# Nanobody substitutions against a bacterial TerB family tellurite resistance protein

The target, a TerB family tellurite resistance protein: MNATDELMIRFYQHLGELFYAVAKADKVVRKEEERTLKAIISEEWLDLEDTEDEFHTDAAYQIESVFDALNDSDSEAEHWFEDFKLFKESHEQLFTPKVKELIMRTANSIASSFSGTNKSELDMLLRLELLLK

The starting nanobody, numbered sequentially rather than by an antibody scheme: EVQLVESGGGQVETGGSLRLSCQASGSTDSIFFTAWFRQRPGKEREFVATITKSGDITTYGSSVKGRFTISRDNAKSTVYLQMNSLKPEDTAVYYCYADLLFGHSWGQGTQVTVSS

In silico complex, binder last:
Amino acid sequence: MNATDELMIRFYQHLGELFYAVAKADKVVRKEEERTLKAIISEEWLDLEDTEDEFHTDAAYQIESVFDALNDSDSEAEHWFEDFKLFKESHEQLFTPKVKELIMRTANSIASSFSGTNKSELDMLLRLELLLK
Amino acid sequence: EVQLVESGGGQVETGGSLRLSCQASGSTDSIFFTAWFRQRPGKEREFVATITKSGDITTYGSSVKGRFTISRDNAKSTVYLQMNSLKPEDTAVYYCYADLLFGHSWGQGTQVTVSS
Repeated sequence: MNATDELMIRFYQHLGELFYAVAKADKVVRKEEERTLKAIISEEWLDLEDTEDEFHTDAAYQIESVFDALNDSDSEAEHWFEDFKLFKESHEQLFTPKVKELIMRTANSIASSFSGTNKSELDMLLRLELLLK
Repeated sequence: EVQLVESGGGQVETGGSLRLSCQASGSTDSIFFTAWFRQRPGKEREFVATITKSGDITTYGSSVKGRFTISRDNAKSTVYLQMNSLKPEDTAVYYCYADLLFGHSWGQGTQVTVSS
């Protein structure tokens, strides 16, 4: 796996951290949020670009793999938002307008998938919007 | 777990040069990329430079591109920041950062002071 492929794997893994932080913002990750993320990965993220992991599977599935691992560990949301923020700040070239739009659309869909967006999720979405500008 | 120790900071005149070092210890094979960030007095932290584990991809903040060079020596588990043509605006605490699969690690920082 070359350096560009490795960078794209990390990009998707950090997206998994972000979407977990959004879903975990009120301290509970709901099944509706998990299903919504998995659907959006299948419908939109798989088509973003062609990188494969070491098992020849589309690298965009790394979003789901990391989300599931963090959910299984019951990790705190804020730590993962900060980790994503540091990745974004150090790799601005990966965050094109198309990518930013897809990130915001995915995050909003997750936040609204369970009886509307609560206050903790709204705060996280506002912070994300400011980070992405 | 990864520990990062910065060194090489100090005081230098405008136009001078310094080389910062970031030595990693612990589970260093788990690092995906290493970066330098800095915090100027009264400002938010800002990105300076990053280098991938392989060393093949480097990226620089716009304020330092062309003046700073990031490099690595895998045998010493060390990442370097060569800072040339230093300006008073480069005065800051410089922090080493390591990206890990589930999280990150920060060094304690090293002060760089560029005098007029």

All structures and binding outcomes here are computational predictions, not experimental measurements.

## Phe102→Leu

What does Phe102→Leu do in the nanobody's CDR3? It is computed to be neutral. Phenylalanine rests against the target's Leu70 and Trp80, while leucine keeps only Trp80. A smaller hydrophobic side chain apparently serves about as well, and the starting design stays.

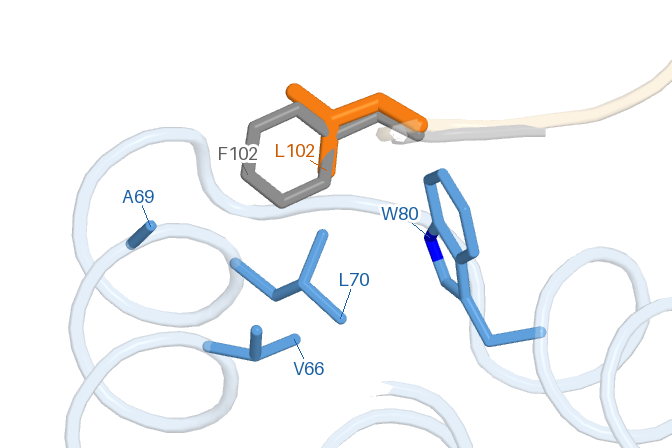
Phe102→Leu beside target Val66, Ala69, Leu70 and Trp80, with the old side chain gray, the new one orange and target residues blue. The close-ups each come from a single predicted structure, whose polar contacts are dashed; the text goes by what most predictions agree on, which may be fewer bonds.

## Ile57→Met

How does Ile57→Met fare in CDR2? It is expected to make little difference. Both side chains lie against the target's Ala3 and Leu7, so flexible methionine seems to offer the same nonpolar cover as branched isoleucine. Ile57 remains.

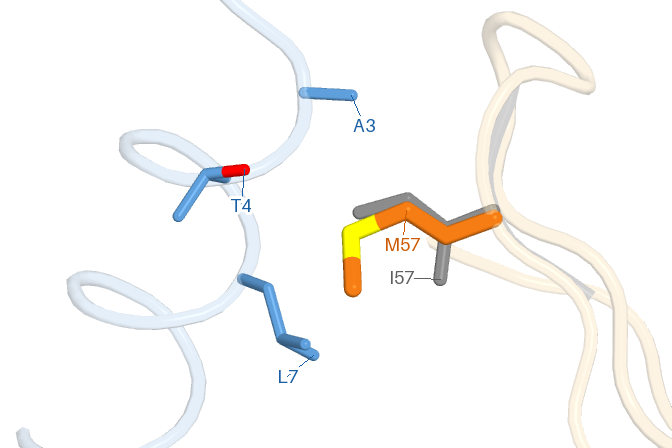
Ile57→Met with target Ala3, Thr4 and Leu7.

## Phe32→Tyr + Leu101→Phe + Phe102→Leu

What happens with Phe32→Tyr + Leu101→Phe + Phe102→Leu, spanning CDR1 and CDR3? The combination is expected to help, and becomes the best design so far.

Tyr32 keeps phenylalanine's contact with target Arg10. Leu101 only grazes the target's Arg10, Gln13 and Glu17, whereas Phe101 settles against Gln13 and Val66. Leu102 adds target Val66 to the Leu70 and Trp80 contacts, and the nanobody's Asp99 no longer sits near the like charge of target Asp83. Fuller hydrophobic packing may explain the gain, but no substitution can claim it individually.

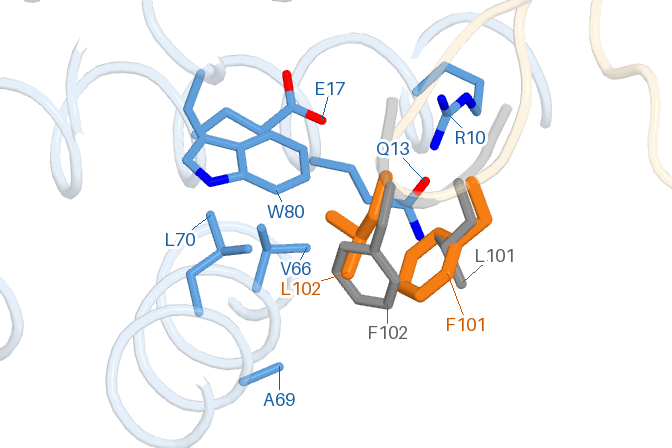
Leu101→Phe and Phe102→Leu with target Arg10, Gln13, Glu17, Val66, Ala69, Leu70 and Trp80.

## Lys53→Arg

Does Lys53→Arg, one positive residue for another in CDR2, matter? It is computed to be favorable and is carried forward. Lysine has no stable partner, but arginine lies against target Glu6 and forms a salt bridge with it. Its longer reach and broad guanidinium group probably make the carboxylate easier to engage.

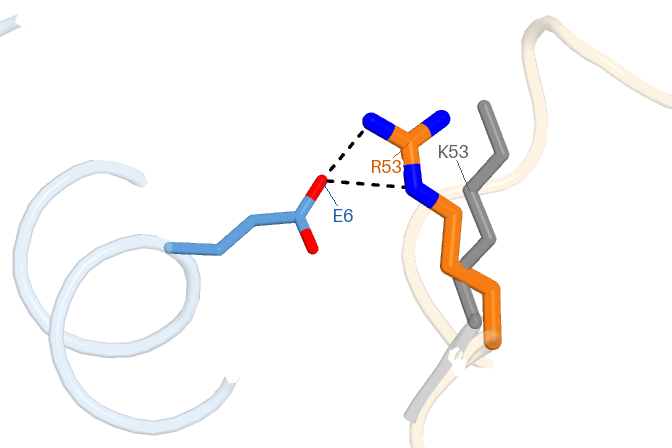
Lys53→Arg with target Glu6.

## His104→Glu

What about His104→Glu in CDR3? This is expected to hurt greatly, so His104 stays. Histidine hydrogen-bonds to target Asp83, while the glutamate design cannot be placed reliably on the target. A plausible cause is that a hydrogen-bond partner gives way to a negative charge facing another negative charge.

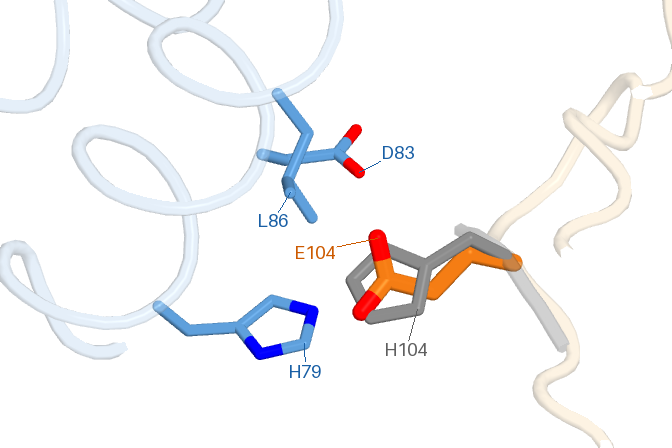
His104→Glu, overlaid on the earlier design's pose, with target His79, Asp83 and Leu86.

## Phe101→Glu

How does CDR3 respond to Phe101→Glu? The substitution is computed to be strongly unfavorable and is dropped. Phenylalanine covers the target's Gln13 and Val66; with glutamate, no dependable binding arrangement emerges. A carboxylate is costly to strip of water and likely a poor replacement for a ring lying against valine.

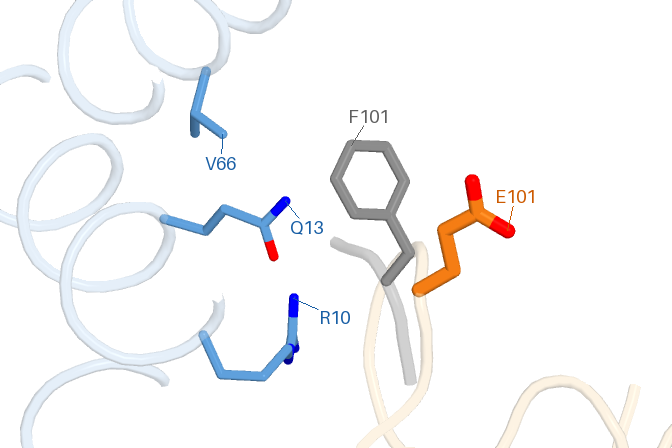
Phe101→Glu, overlaid on the earlier design's pose, with target Arg10, Gln13 and Val66.

## Arg53→Pro + Asp99→Asn + Leu102→Thr

What follows from Arg53→Pro + Asp99→Asn + Leu102→Thr, across CDR2 and CDR3? Together they are expected to hurt badly, and none is kept.

Beforehand, Arg53 pairs with target Glu6, Asp99 forms a salt bridge with target Arg10 and a hydrogen bond with His14, and Leu102 meets the target's Val66, Leu70 and Trp80. The new design's position is uncertain. Removing both charges and shrinking a hydrophobic side chain could each contribute.

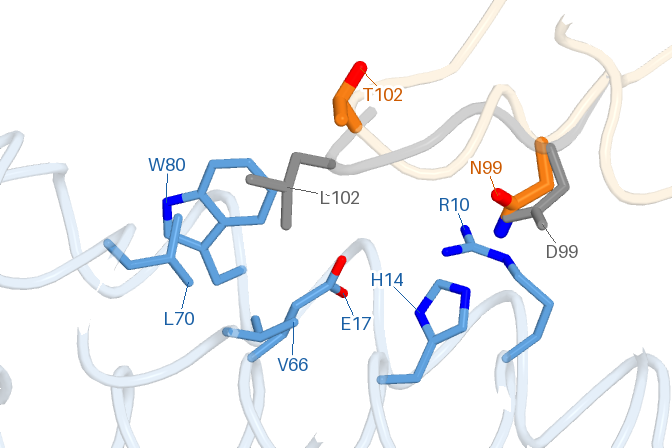
Asp99→Asn and Leu102→Thr, overlaid on the earlier design's pose, with target Arg10, His14, Glu17, Val66, Leu70 and Trp80.

## Tyr32→Phe + Thr59→Asn

Where does Tyr32→Phe + Thr59→Asn, in CDR1 and CDR2, lead? The pair is computed to be favorable, giving a new best design so far.

Either ring at position 32 touches the target's Glu6 and Arg10, and either residue at 59 hydrogen-bonds to target Gln93. Elsewhere, the nanobody's His104 gains contact with target Leu86. These small differences do not clearly explain the gain or show which substitution supplies it.

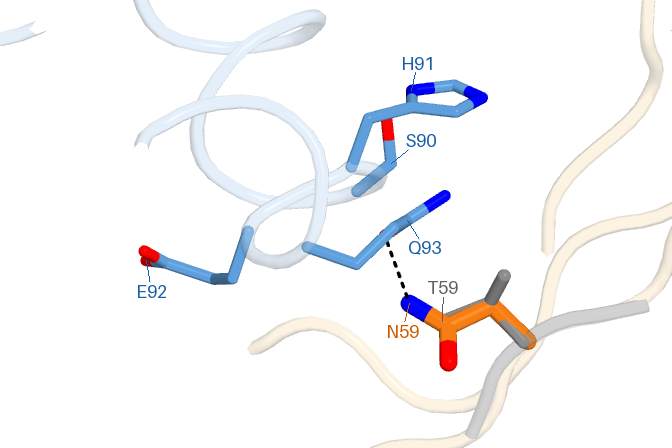
Thr59→Asn with target Ser90, His91, Glu92 and Gln93.

## Phe33→Tyr + Tyr97→Trp + Phe101→Gly

What is the effect of Phe33→Tyr + Tyr97→Trp + Phe101→Gly in CDR1 and CDR3? The set is computed to be highly unfavorable and is discarded.

Phe33 ordinarily meets the target's Phe87 and His91, Tyr97 its Leu86, and Phe101 its Gln13 and Val66. The variant has no trustworthy placement. The enlarged aromatics may crowd the interface, and glycine may leave a gap and loosen the loop.

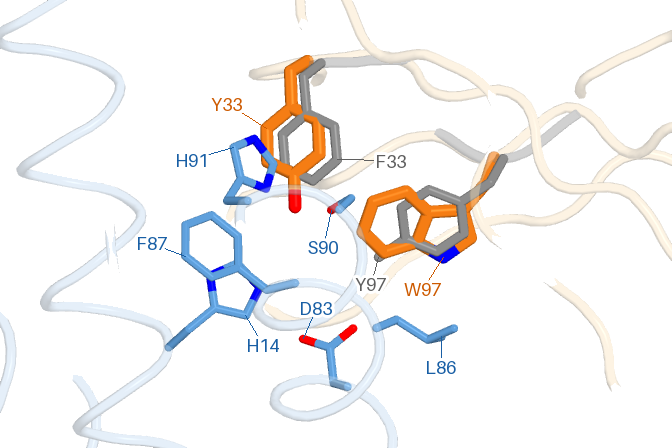
Phe33→Tyr and Tyr97→Trp with target His14, Asp83, Leu86, Phe87, Ser90 and His91.

## Asp56→Glu

What comes of lengthening a CDR2 side chain with Asp56→Glu? The computed effect is negligible, and Asp56 stays. Both acids simply touch target Ala3, so the extra methylene seems to reach nothing useful.

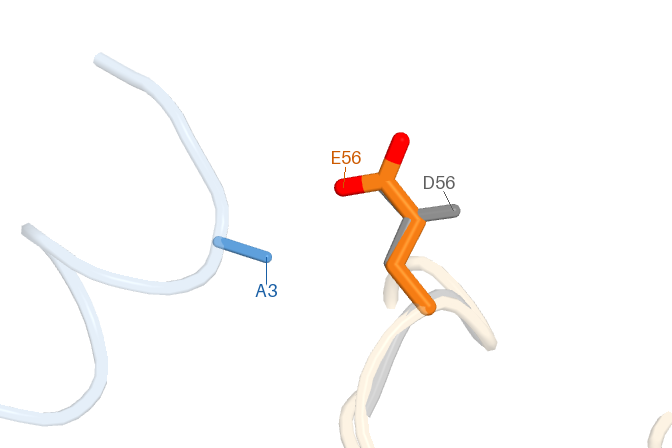
Asp56→Glu with target Ala3.

## Phe33→Leu + Leu102→Phe

How does Phe33→Leu + Leu102→Phe, trading residue types between CDR1 and CDR3, turn out? It is expected to hurt considerably and is not adopted.

Leu33 retains target His91 but loses Phe87. Phe102 keeps the target's Leu70 and Trp80 but lacks the Glu17 contact that Leu102 makes at this stage. The nanobody's Phe37 shifts from target Leu86 to Ser90, its Ile57 picks up target Thr4, and its Phe101 leaves target Val66. Since the two residues at 102 perform alike in the starting design, suspicion falls on the lost ring at 33, although that substitution is never tested alone.

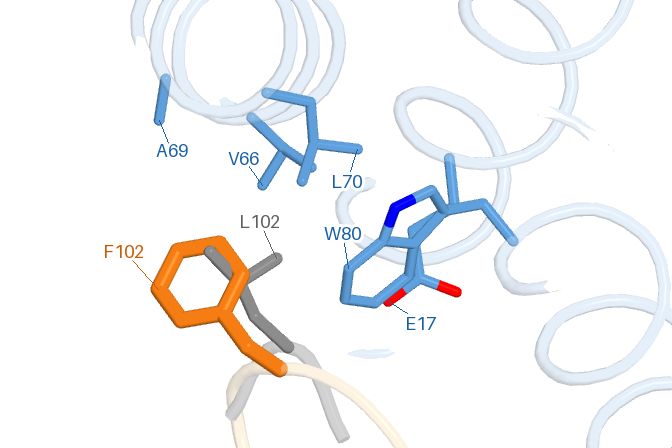
Leu102→Phe with target Glu17, Val66, Ala69, Leu70 and Trp80.

## Phe32→Met + Asn59→Arg + Leu100→His

What if every CDR changes, through Phe32→Met + Asn59→Arg + Leu100→His? The result is computed to be very unfavorable, leaving the best design so far in place.

Met32 holds target Arg10 but loses Glu6. Arg59 preserves the hydrogen bond to target Gln93 and also leans against it. Leu100 hydrogen-bonds through its backbone to target Arg10, which His100 merely brushes. The nanobody's Phe47 and Ile57 also lose target Glu89 and Leu7, respectively, suggesting a broadly looser fit.

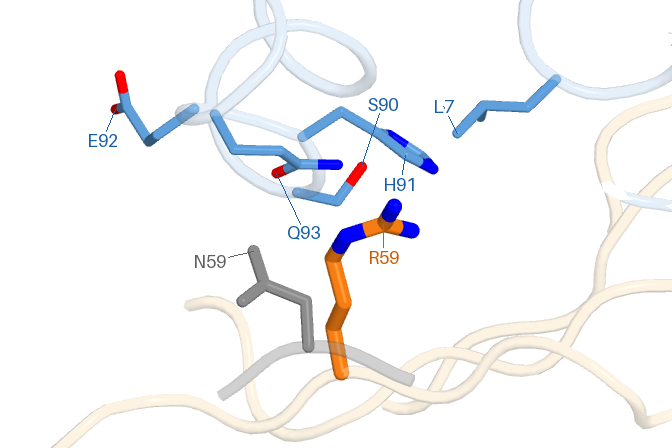
Asn59→Arg with target Leu7, Ser90, His91, Glu92 and Gln93.

## Phe33→Tyr + Phe101→His + Gly103→Pro

How do CDR1 and CDR3 take Phe33→Tyr + Phe101→His + Gly103→Pro? These substitutions are expected to hurt severely and are set aside.

The binding geometry becomes uncertain. Polar groups replace the plain rings that meet the target's Phe87 and His91 at position 33, and its Gln13 and Val66 at 101. Gly103 only skims the target's Trp80 and Asp83, but proline could restrict the loop's shape. Any of these might be responsible.

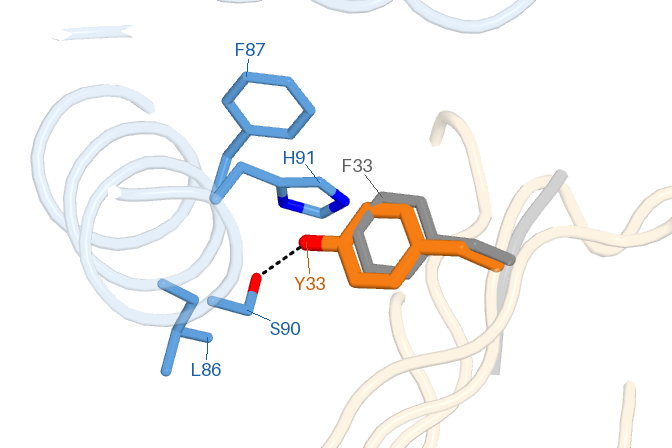
Phe33→Tyr with target Leu86, Phe87, Ser90 and His91.

## Phe32→His + His104→Phe

What does Phe32→His + His104→Phe do to CDR1 and CDR3? The exchange is computed to be markedly unfavorable, and neither substitution is retained.

His32 touches target Arg10 but no longer Glu6. Phe104 rests on the target's His79 and Asp83, giving up histidine's Asp83 hydrogen bond and Leu86 contact. Together with the Glu104 result, this suggests that Asp83 prefers a hydrogen-bond donor, though position 32 may share the blame.

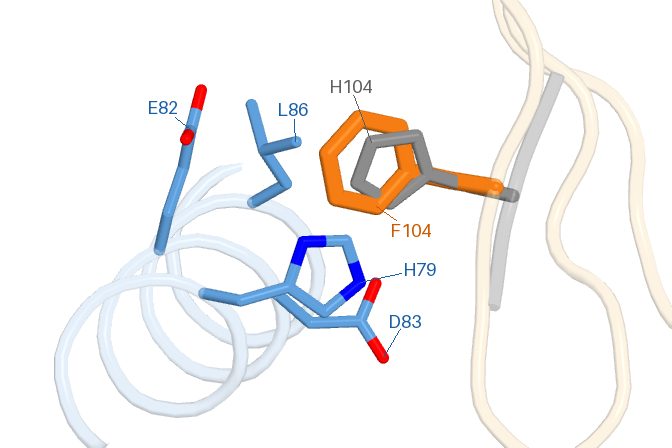
His104→Phe with target His79, Glu82, Asp83 and Leu86.

## Arg53→Phe

And Arg53→Phe in CDR2? It is expected to hurt a great deal, so arginine stays. The salt bridge to target Glu6 disappears, phenylalanine finds no lasting contact, and the nanobody's Phe101 loses target Val66. Lysine also lacks a steady partner here, which supports the inference that actually reaching Glu6 is what matters.

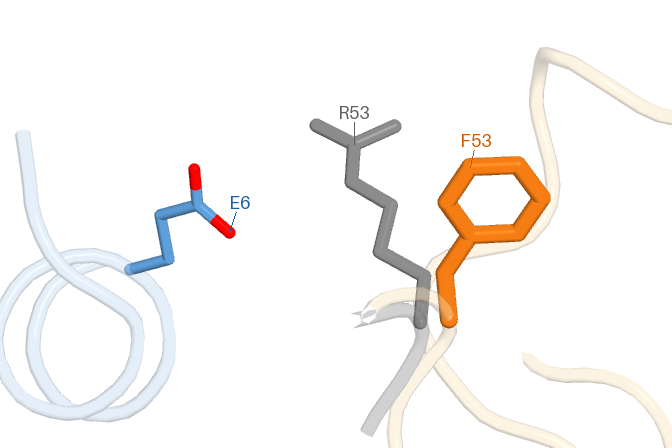
Arg53→Phe with target Glu6.

## Tyr97→Val + Asp99→Arg + Phe101→Met

How does Tyr97→Val + Asp99→Arg + Phe101→Met play out within CDR3? The trio is computed to be deeply unfavorable and is not carried forward.

No reliable complex is predicted. Arginine would put a positive charge where Asp99 engages the target's Arg10 and His14, plausibly turning attraction into repulsion. The rings covering target Leu86 from position 97, and target Gln13 and Val66 from 101, also vanish, so the causes cannot be separated.

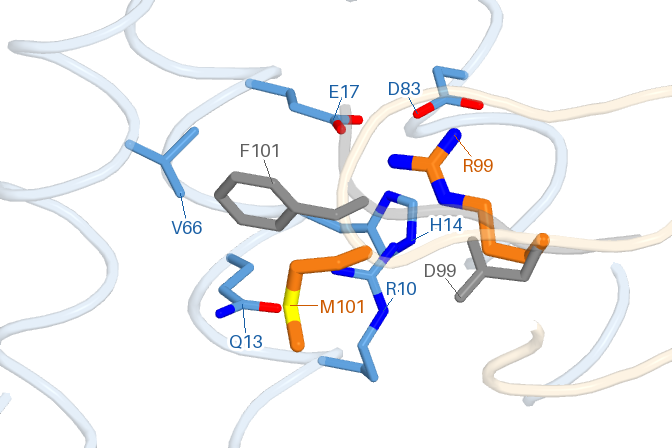
Asp99→Arg and Phe101→Met, overlaid on the earlier design's pose, with target Arg10, Gln13, His14, Glu17, Val66 and Asp83.

## What this target wants from a binder

The overall best design carries Lys53→Arg + Thr59→Asn + Leu101→Phe + Phe102→Leu and is predicted to bind far better than the start, with a confidently modelled interface.

Its sequence is: EVQLVESGGGQVETGGSLRLSCQASGSTDSIFFTAWFRQRPGKEREFVATITRSGDITNYGSSVKGRFTISRDNAKSTVYLQMNSLKPEDTAVYYCYADLFLGHSWGQGTQVTVSS

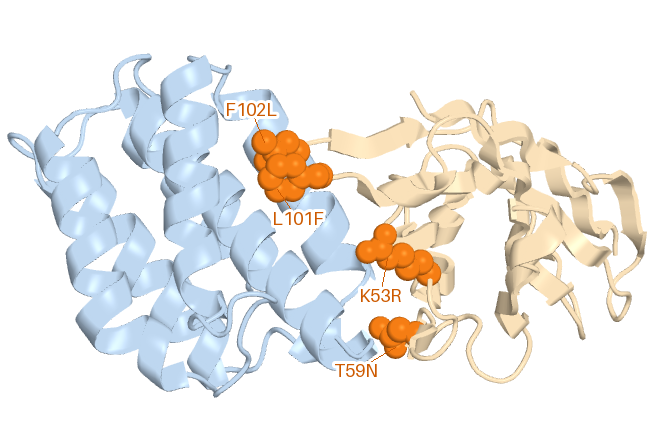
The whole final complex, with the target pale blue, the nanobody pale orange and side chains that differ from the start as orange spheres.

The predictions favor matched polar partners along this largely helical surface: nanobody Arg53 for target Glu6, Asp99 and the Leu100 backbone for target Arg10, His104 for target Asp83, and Asn59 for target Gln93. Single substitutions support Arg53 and His104 most directly.

They also favor hydrophobic cover, with nanobody Phe101 over target Val66, Leu102 against target Leu70 and Trp80, Phe33 against target Phe87 and His91, and Phe32 beside target Glu6 and Arg10. The nanobody's Tyr97 and framework Phe37 and Trp106 gather around target Leu86, while framework Arg45 and Phe47 meet target Glu89; these framework positions are untested. Nanobody positions 56 and 57 tolerate conservative substitutions without predicted gain.

The predictions argue against glutamate at nanobody position 101 or 104 and phenylalanine at 53. More tentatively, because the evidence comes from combined substitutions, they discourage removing the charge of Asp99, replacing Phe33, or disturbing the backbone hydrogen bond at 100.